# A helical minibinder against an excisionase-family protein

The surface covered by the binder comprised an arginine-rich helix, a neighboring strand and turn, and a largely nonpolar C-terminal stretch. It belonged to an excisionase-family DNA-binding protein from Actinomycetes, and the 89-residue minibinder lay across it as two helices joined by a loop. All structures and effects described here were computed, with no binding measured.

Target: MADTSPRPLGDVLTVEQAADRMNMSVRYVRRLIATRRIAFHRIGRSVRLTTVDVDAHITAGRVEPLTASDVWSGMRSVI

Starting binder: SRRELRRLQRKERIMLRYKRQGQAILRREQRNLRDIERDMRRNGAGGDMEEIARDQRDDIEGTKAVIRANKRIIRRFRREIREAKRELQ

Folding the sequences together gives this model.
């Protein structure tokens, strides 16, 4: 039976802490923010994320959109 | 040969698909940067948002470079196709 209890917000994370939690680079997290694929909060000059939102991203297992690196790799296989 | 011509034409078609993909990626990256720059104008620049903007600018330049390389390769295949067609006449 699925748990229907309200979810806590969890702890607040910096971009660096979110990257560490995901076992990904800081640049990866910045790209998620830039593409609006993860919720974030702005506090002055700082960006914050929550553990709940970071963990939801990990669990969703989304396939990332194509990048220029993907296109370059494909081009090399043709030439 | 006719087989060589078909092979070159297939390569050109594949490269044209990559060109369209690269252009779509570039448009997306440029939109994302505009949104970030708008946010910084409204809510203040610097800090994490400036780092995010810098990363997007770097991505845009990389995508432009891939598109330039793609266009050079398409031009090469088109030249080779013309040569192959002459040999069949």
């Amino acid at each position: 039976m699925a748990d229907t209890s309200p979810r806590p917000l969890g702890d607040v994370l910096t971009v660096e802490q979110a990257a560490d939690r995901m076992n990904m680079s800081v640049r990866y997290v910045r790209r998620l923010i830039a593409t609006r694929r993860i919720a974030f909060h702005r506090i002055g000059r700082s960006v914050r994320l929550t553990t709940v939102d970071v963990d939801a991203h990990i669990t969703a297992g989304r396939v990332e959109p194509l990048t220029a690196s993907d296109v370059w790799s494909g081009m090399r296989s043709v030439i | 040969s006719r087989r060589e011509l078909r092979r070159l034409q297939r390569k050109e078609r594949i490269m044209l698909r990559y060109k369209r993909q690269g252009q779509a990626i570039l448009r997306r990256e440029q939109r994302n940067l505009r949104d970030i720059e708008r946010d910084m104008r409204r809510n203040g620049a610097g800090g994490d948002m400036e780092e995010i903007a810098r990363d997007q600018r770097d991505d845009i330049e990389g995508t432009k470079a891939v598109i330039r390389a793609n266009k050079r390769i398409i031009r090469r295949f088109r030249r080779e196709i013309r040569e192959a067609k002459r040999e069949l006449q």

Every replacement was made in the binder, and each variant was built from and compared with the template, the best design up to that point.

## 1. Both helices

M15N/N32Q/D58L/R76Y gave a much poorer predicted binder, with no reliable placement on the target. Binder M15 had rested against target M75 and V78, a nonpolar patch probably ill-suited to asparagine. The other three positions had lighter contacts, but their effects could not be separated.

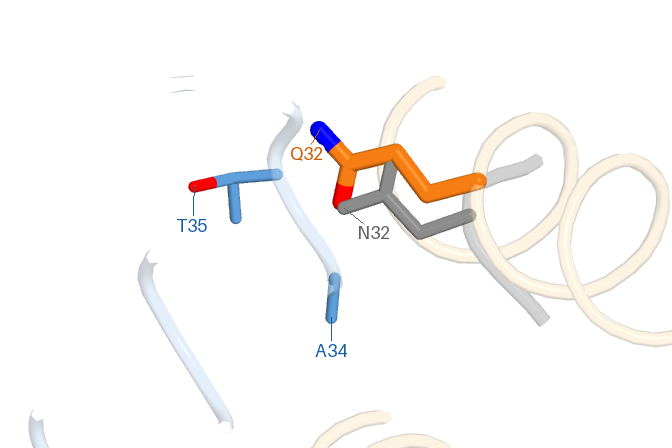
N32Q beside target A34 and T35, with the old side chain gray, the new one orange and target residues blue. Only one of the repeated predictions is pictured each time, with dashes for its possible hydrogen bonds; the text counts only contacts that most of the models share.

## 2. Early second helix

M49D/E51D was predicted to weaken binding. The new aspartates formed salt bridges with target R42 and R30, respectively. However, binder M49's packing against target R42 and V47 disappeared, as did a backbone hydrogen bond from binder G44 to target R42. Exposed ion pairs apparently did not repay these losses.

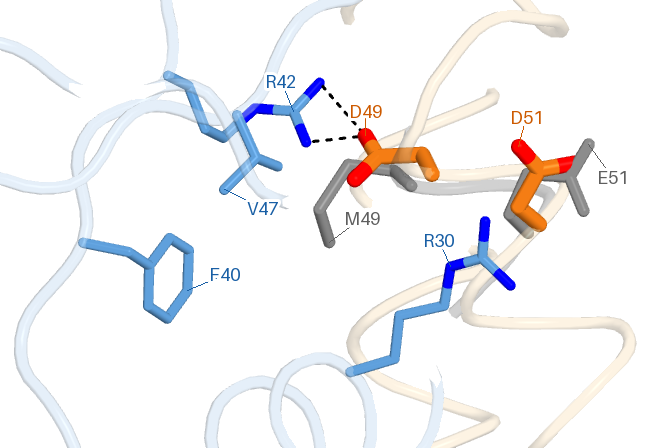
M49D/E51D with target R30, F40, R42 and V47.

## 3. Positions 32 and 62

N32D/G62A came out ahead in the prediction and became the template. Binder D32 kept the contact with target T35 and added a salt bridge to target R36. Binder A62 grazed target A68, and alanine also favors a helix more than glycine does. Either replacement could have helped.

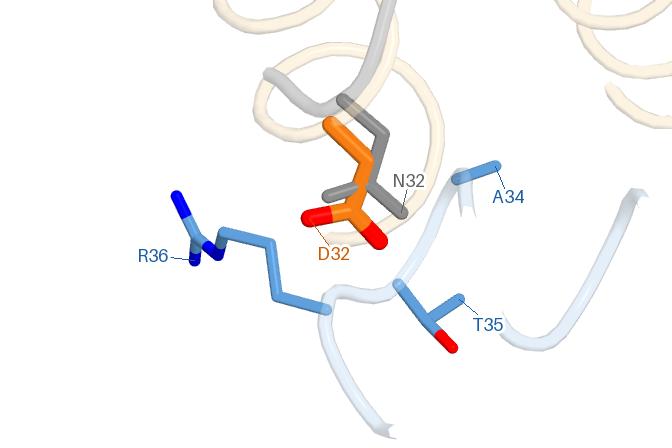
N32D with target A34, T35 and R36.

## 4. Four scattered positions

With I36T/D48K/D58E/V66I, the modelled interaction got far weaker and its geometry became uncertain. Binder D48 had nestled against target R45, S46 and V47, where lysine might be repelled by nearby arginines. Nonpolar contacts were also at stake: binder I36 with target A34, and binder V66 with target A68, V71 and W72.

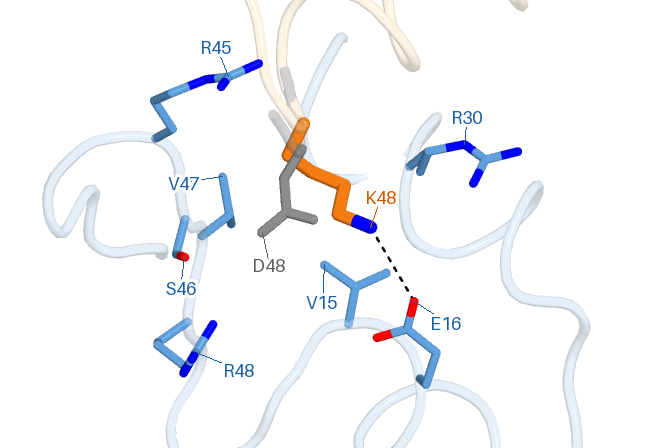
D48K with target V15, E16, R30 and R45 through R48.

## 5. Facing the arginine-rich helix

D32E/I36H/D59A/A62F fell far behind in the prediction. Binder position 32 lost its salt bridge to target R36, position 36 its packing against target A34, and position 59 its bridges to target R27 and R31. New contacts, from binder F62 to target A68 and S69 and from binder D39 to target R36, seemed insufficient compensation.

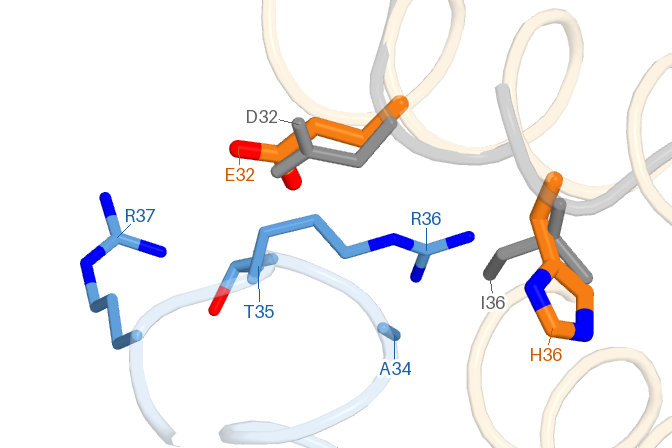
D32E/I36H with target A34, T35, R36 and R37.

## 6. The loop and both helices

D32E/G46S/D48E/V66I was predicted to weaken binding sharply. Binder S46 hydrogen-bonded to the backbone of target R45 and binder E48 paired with target R48, but position 48 gave up its own backbone bond to target R45. Binder E32 lacked the bridge to target R36, I66 missed target V71, and M49 left target R42. No single loss could be held responsible.

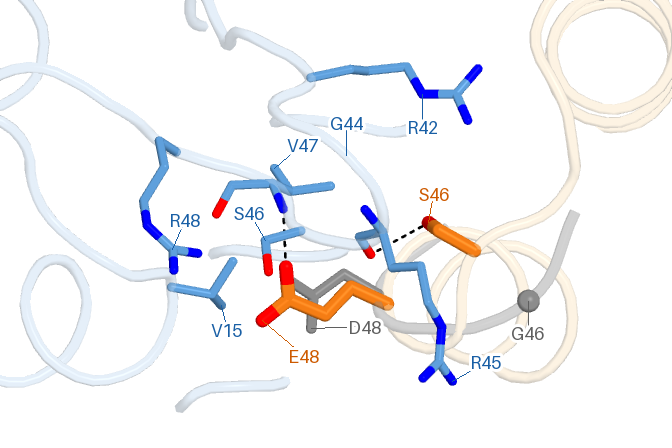
D48E/G46S with target V15, R42 and G44 through R48.

## 7. Positions 52 and 55

I52V/D55K was a far poorer predicted binder and could not be docked with confidence. Binder I52 had fitted against target R30, I33 and A34, while binder D55 had paired with target R27 and R30. Valine shortened the nonpolar anchor, and lysine probably turned attraction into repulsion.

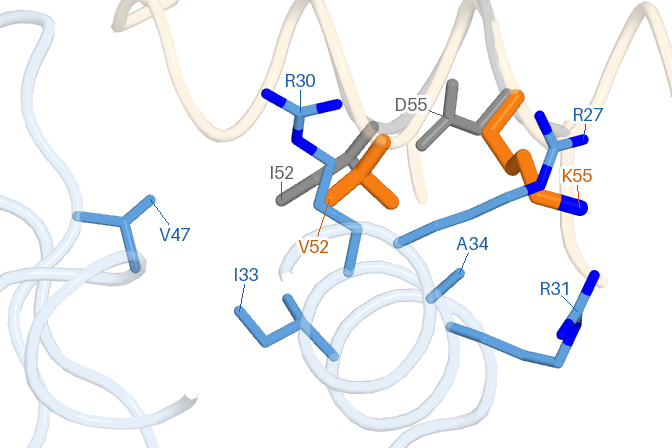
I52V/D55K laid onto the earlier design's pose, with target R27, R30, R31, I33, A34 and V47.

## 8. Mainly the first helix

K11R/M15N/I36M/R76Y came out far behind in the prediction, leaving the binding mode unresolved. Binder K11 and M15 had both touched target V78, and binder I36 had covered target A34. M15N and R76Y recurred from variant 1, casting suspicion on the loss of methionine without isolating it.

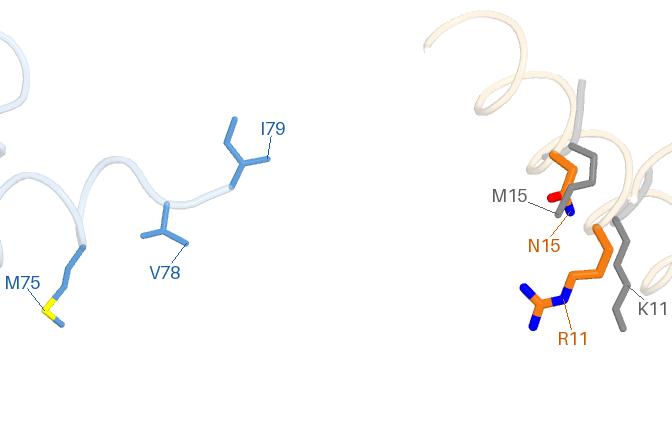
M15N/K11R with target M75, V78 and I79.

## 9. Positions 14 and 22

I14L/G22A was a better predicted binder and was carried forward. Binder L14 settled against target V78, which isoleucine had only brushed in the template, and binder Y18 regained a hydrogen bond to the backbone of target G74. Binder A22 remained marginal to target V71, so any benefit there may have come from steadying the helix.

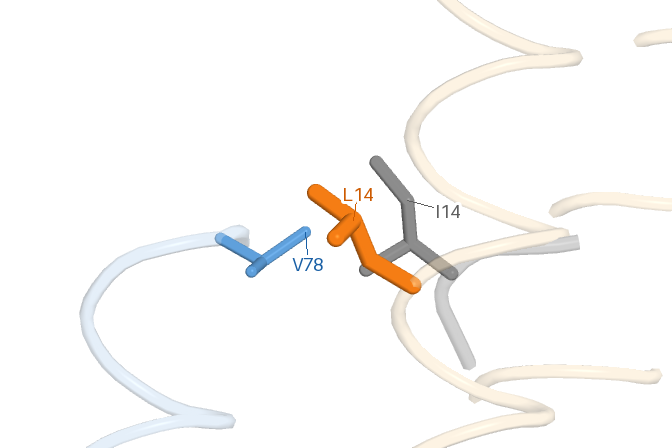
I14L beside target V78.

## 10. Returning to 32 and 62

The modelled interaction got weaker with D32N/A62F. Neutral binder N32 still met target T35 but had no salt bridge to target R36, and binder N43 lost touch with target R42. As in variant 5, binder F62 reached target A68 and S69 without a net gain.

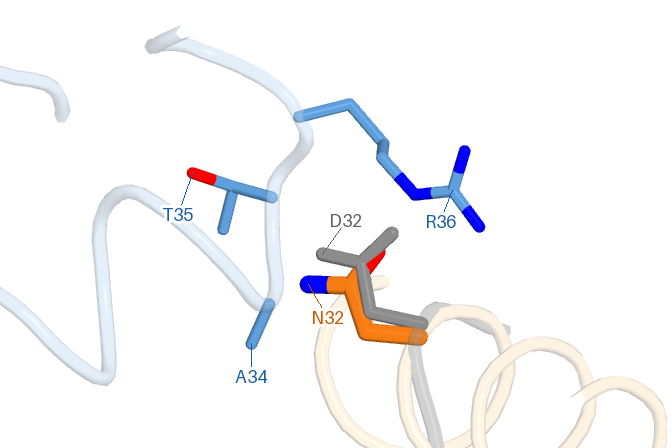
D32N with target A34, T35 and R36.

## 11. Arginine and serine

D32R/A62S was predicted to weaken binding greatly. Binder R32 retained the contact with target T35, but the bridges from binder positions 32 and 35 to target R36 both vanished, plausibly because arginine brought in a like charge. Binder S62 made no lasting contact.

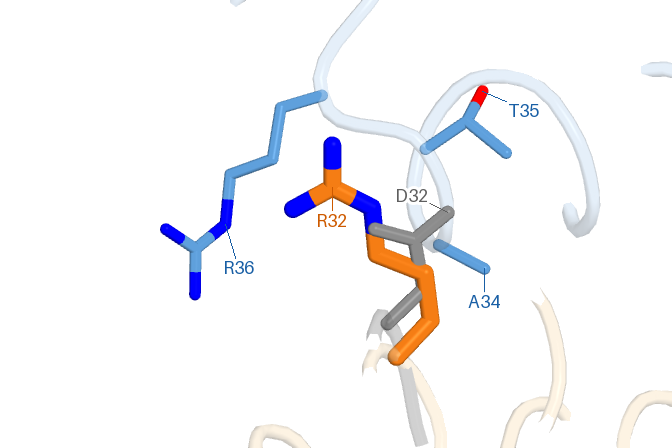
D32R with target A34, T35 and R36.

## 12. Four acidic positions

D32E/D48A/E50R/D59E was predicted to strengthen binding and became the new template. Binder A48 lay against target V47, while binder A45 and G46 gained backbone hydrogen bonds with target R45, suggesting that the smaller side chain let the loop reseat. Binder R28 also reached target P65.

The charges did not explain the gain. Binder E32 lost the bridge to target R36, E59 paired with target R27 but no longer R31, D55 left target R27, and R50 sat near the like-charged target R45.

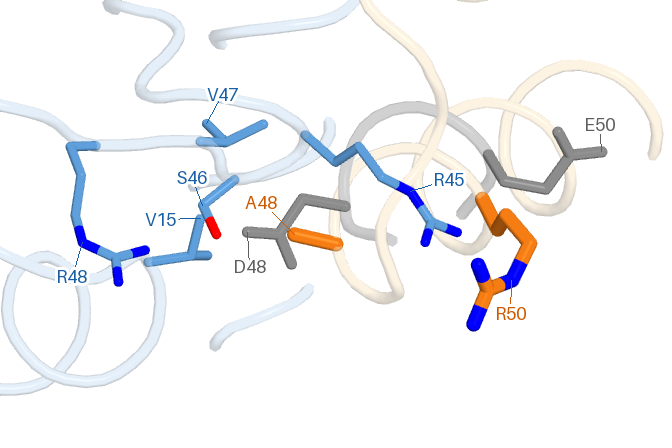
D48A/E50R with target V15 and R45 through R48.

## 13. Two aliphatic replacements

E32L/V66I came out behind in the prediction. Binder L32 lay against target T35 and R36 but offered the arginine no countercharge. Binder I66 exchanged target V71 for W72 and M75, and binder R28 slipped off target P65. The extra methyl group at 66 may have shifted the fit, although V66I was never tested alone.

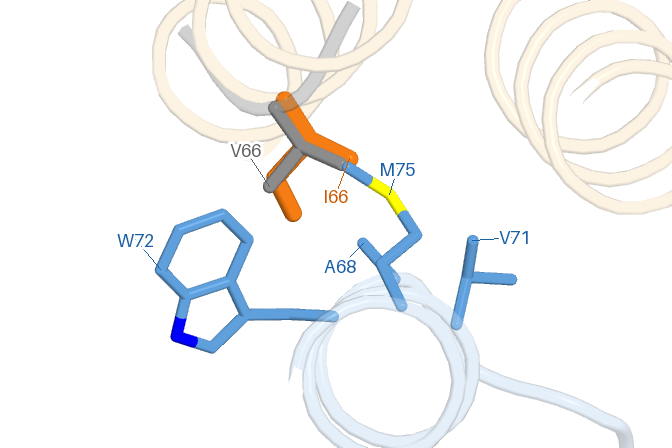
V66I with target A68, V71, W72 and M75.

## 14. Positions 18 and 51

Y18A/E51Q yielded a poorer predicted binder. Binder Y18 had spanned target V71, G74 and M75 and hydrogen-bonded to the G74 backbone, whereas alanine reached only M75. Binder Q51 still lay against target R30, so the lost ring seemed the likelier cause, though neutralizing the glutamate could have contributed.

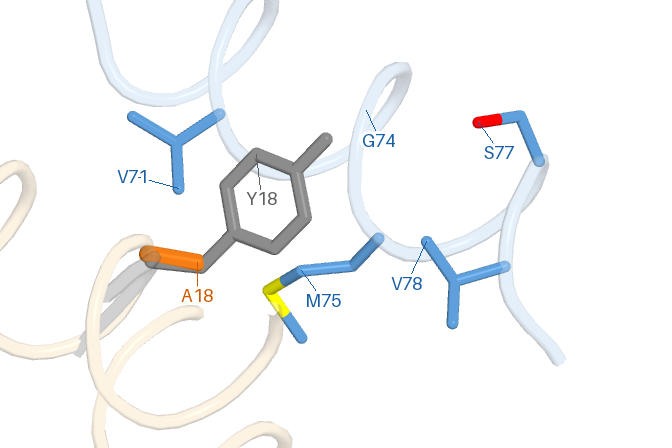
Y18A with target V71, G74, M75, S77 and V78.

## 15. Positions 28 and 48

With R28Q/A48G, the modelled interaction became much weaker. Binder Q28 reproduced neither arginine's contact with target P65 nor its hydrogen bond to the backbone of target L66. Binder G48 lost target V47, and the loop's backbone bonds to target R45 disappeared, perhaps through added flexibility.

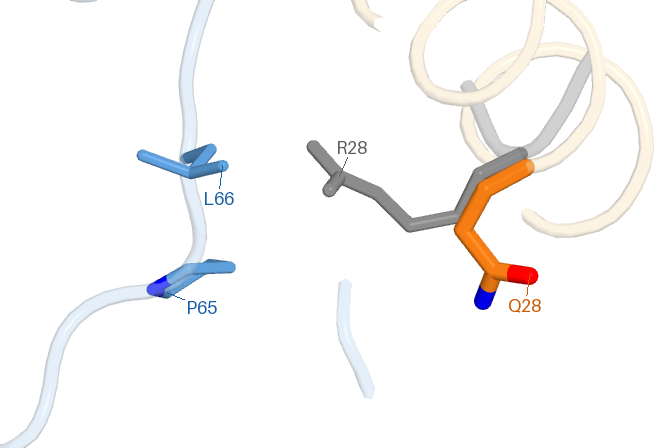
R28Q with target P65 and L66.

## 16. Glutamine and phenylalanine

E32Q/A48F finished far behind in the prediction. Binder Q32 kept the contact with target T35, and binder F48 touched target V15, R30, I33 and V47. Yet binder G46 lost its backbone bond to target R45, and binder M49 left target V47. The ring probably crowded out its neighbors.

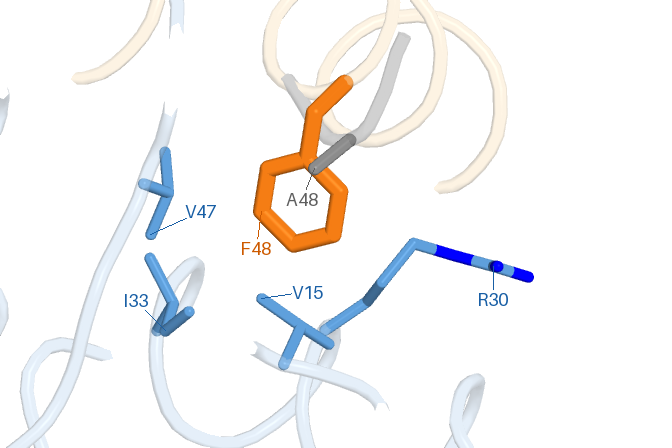
A48F with target V15, R30, I33 and V47.

## 17. Positions 18 and 69

Y18M/A69V left predicted binding about unchanged, and the template was retained. Binder M18 lacked tyrosine's hydrogen bond but covered target G74, M75 and V78, while binder V69 pressed more closely against target W72 and M75. Nonpolar packing may have offset both that loss and the loss of binder A45's backbone bond to target R45.

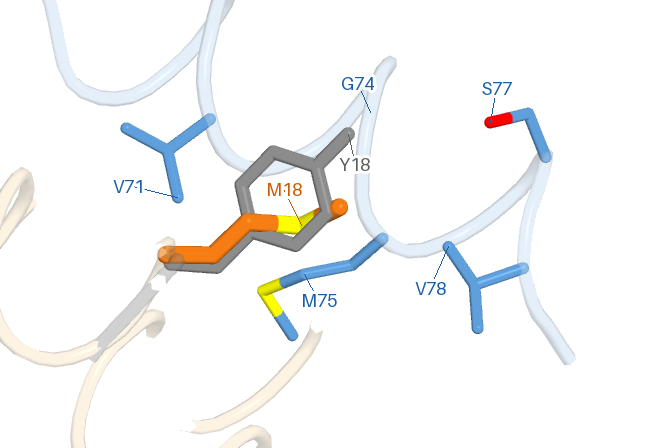
Y18M with target V71, G74, M75, S77 and V78.

## 18. Positions 28 and 52

R28E/I52Q was a much poorer predicted binder, and it shifted on the target. Neither new side chain held a steady contact, so the links to target P65 and L66 and to target R30, I33 and A34 were gone. Binder E32, I36 and D39 also lost their partners, suggesting that one or both replaced residues had held the helices in position.

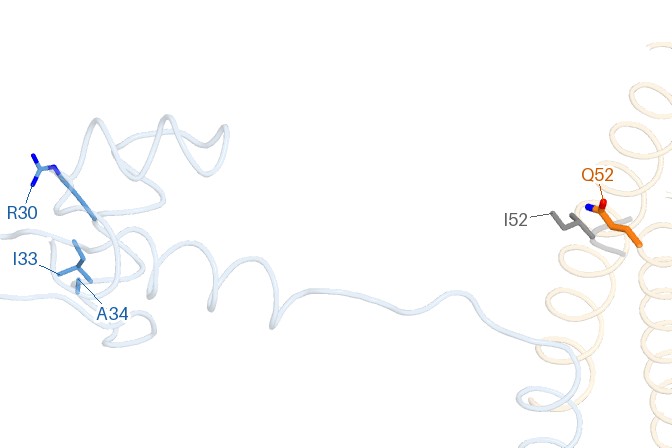
I52Q with target R30, I33 and A34.

## What the target favored

Variant 12 was the best design overall, a far better predicted binder than the start, with a confidently modelled interface. It carried I14L/G22A/N32E/D48A/E50R/D59E/G62A.

Final binder: SRRELRRLQRKERLMLRYKRQAQAILRREQRELRDIERDMRRNGAGGAMREIARDQRDEIEATKAVIRANKRIIRRFRREIREAKRELQ

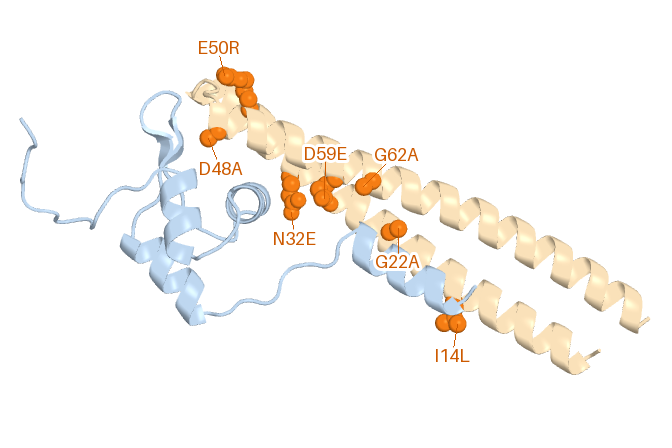
The final complex, with the target pale blue, the binder pale orange and side chains that differ from the start as orange spheres.

Because replacements always came in groups, the preferences at individual positions remained inferences. The predictions favored nonpolar cover for the target's C-terminal stretch, from binder L14, M15, V66 and a large residue at 18, either tyrosine or, alongside V69, methionine. Binder R28 held the backbone of target L66, and alanines at 22 and 62 suited the helices.

On the arginine-rich helix, the predictions favored binder I36 and I52 over target A34 and its surroundings, with acids at 55 and 59 facing target R30 and R27. An acid at 32 was favored too, even without a persistent salt bridge. At the strand and turn, binder A48 and M49 covered target V47 while the loop made backbone hydrogen bonds to target R42 and R45.

The predictions argued against polar replacements at binder positions 15, 49 and 52, positive charge at 32 or 55, loss of R28, and glycine or a bulky ring at 48. Extra salt bridges and larger side chains tended not to pay when they displaced existing packing or backbone hydrogen bonds.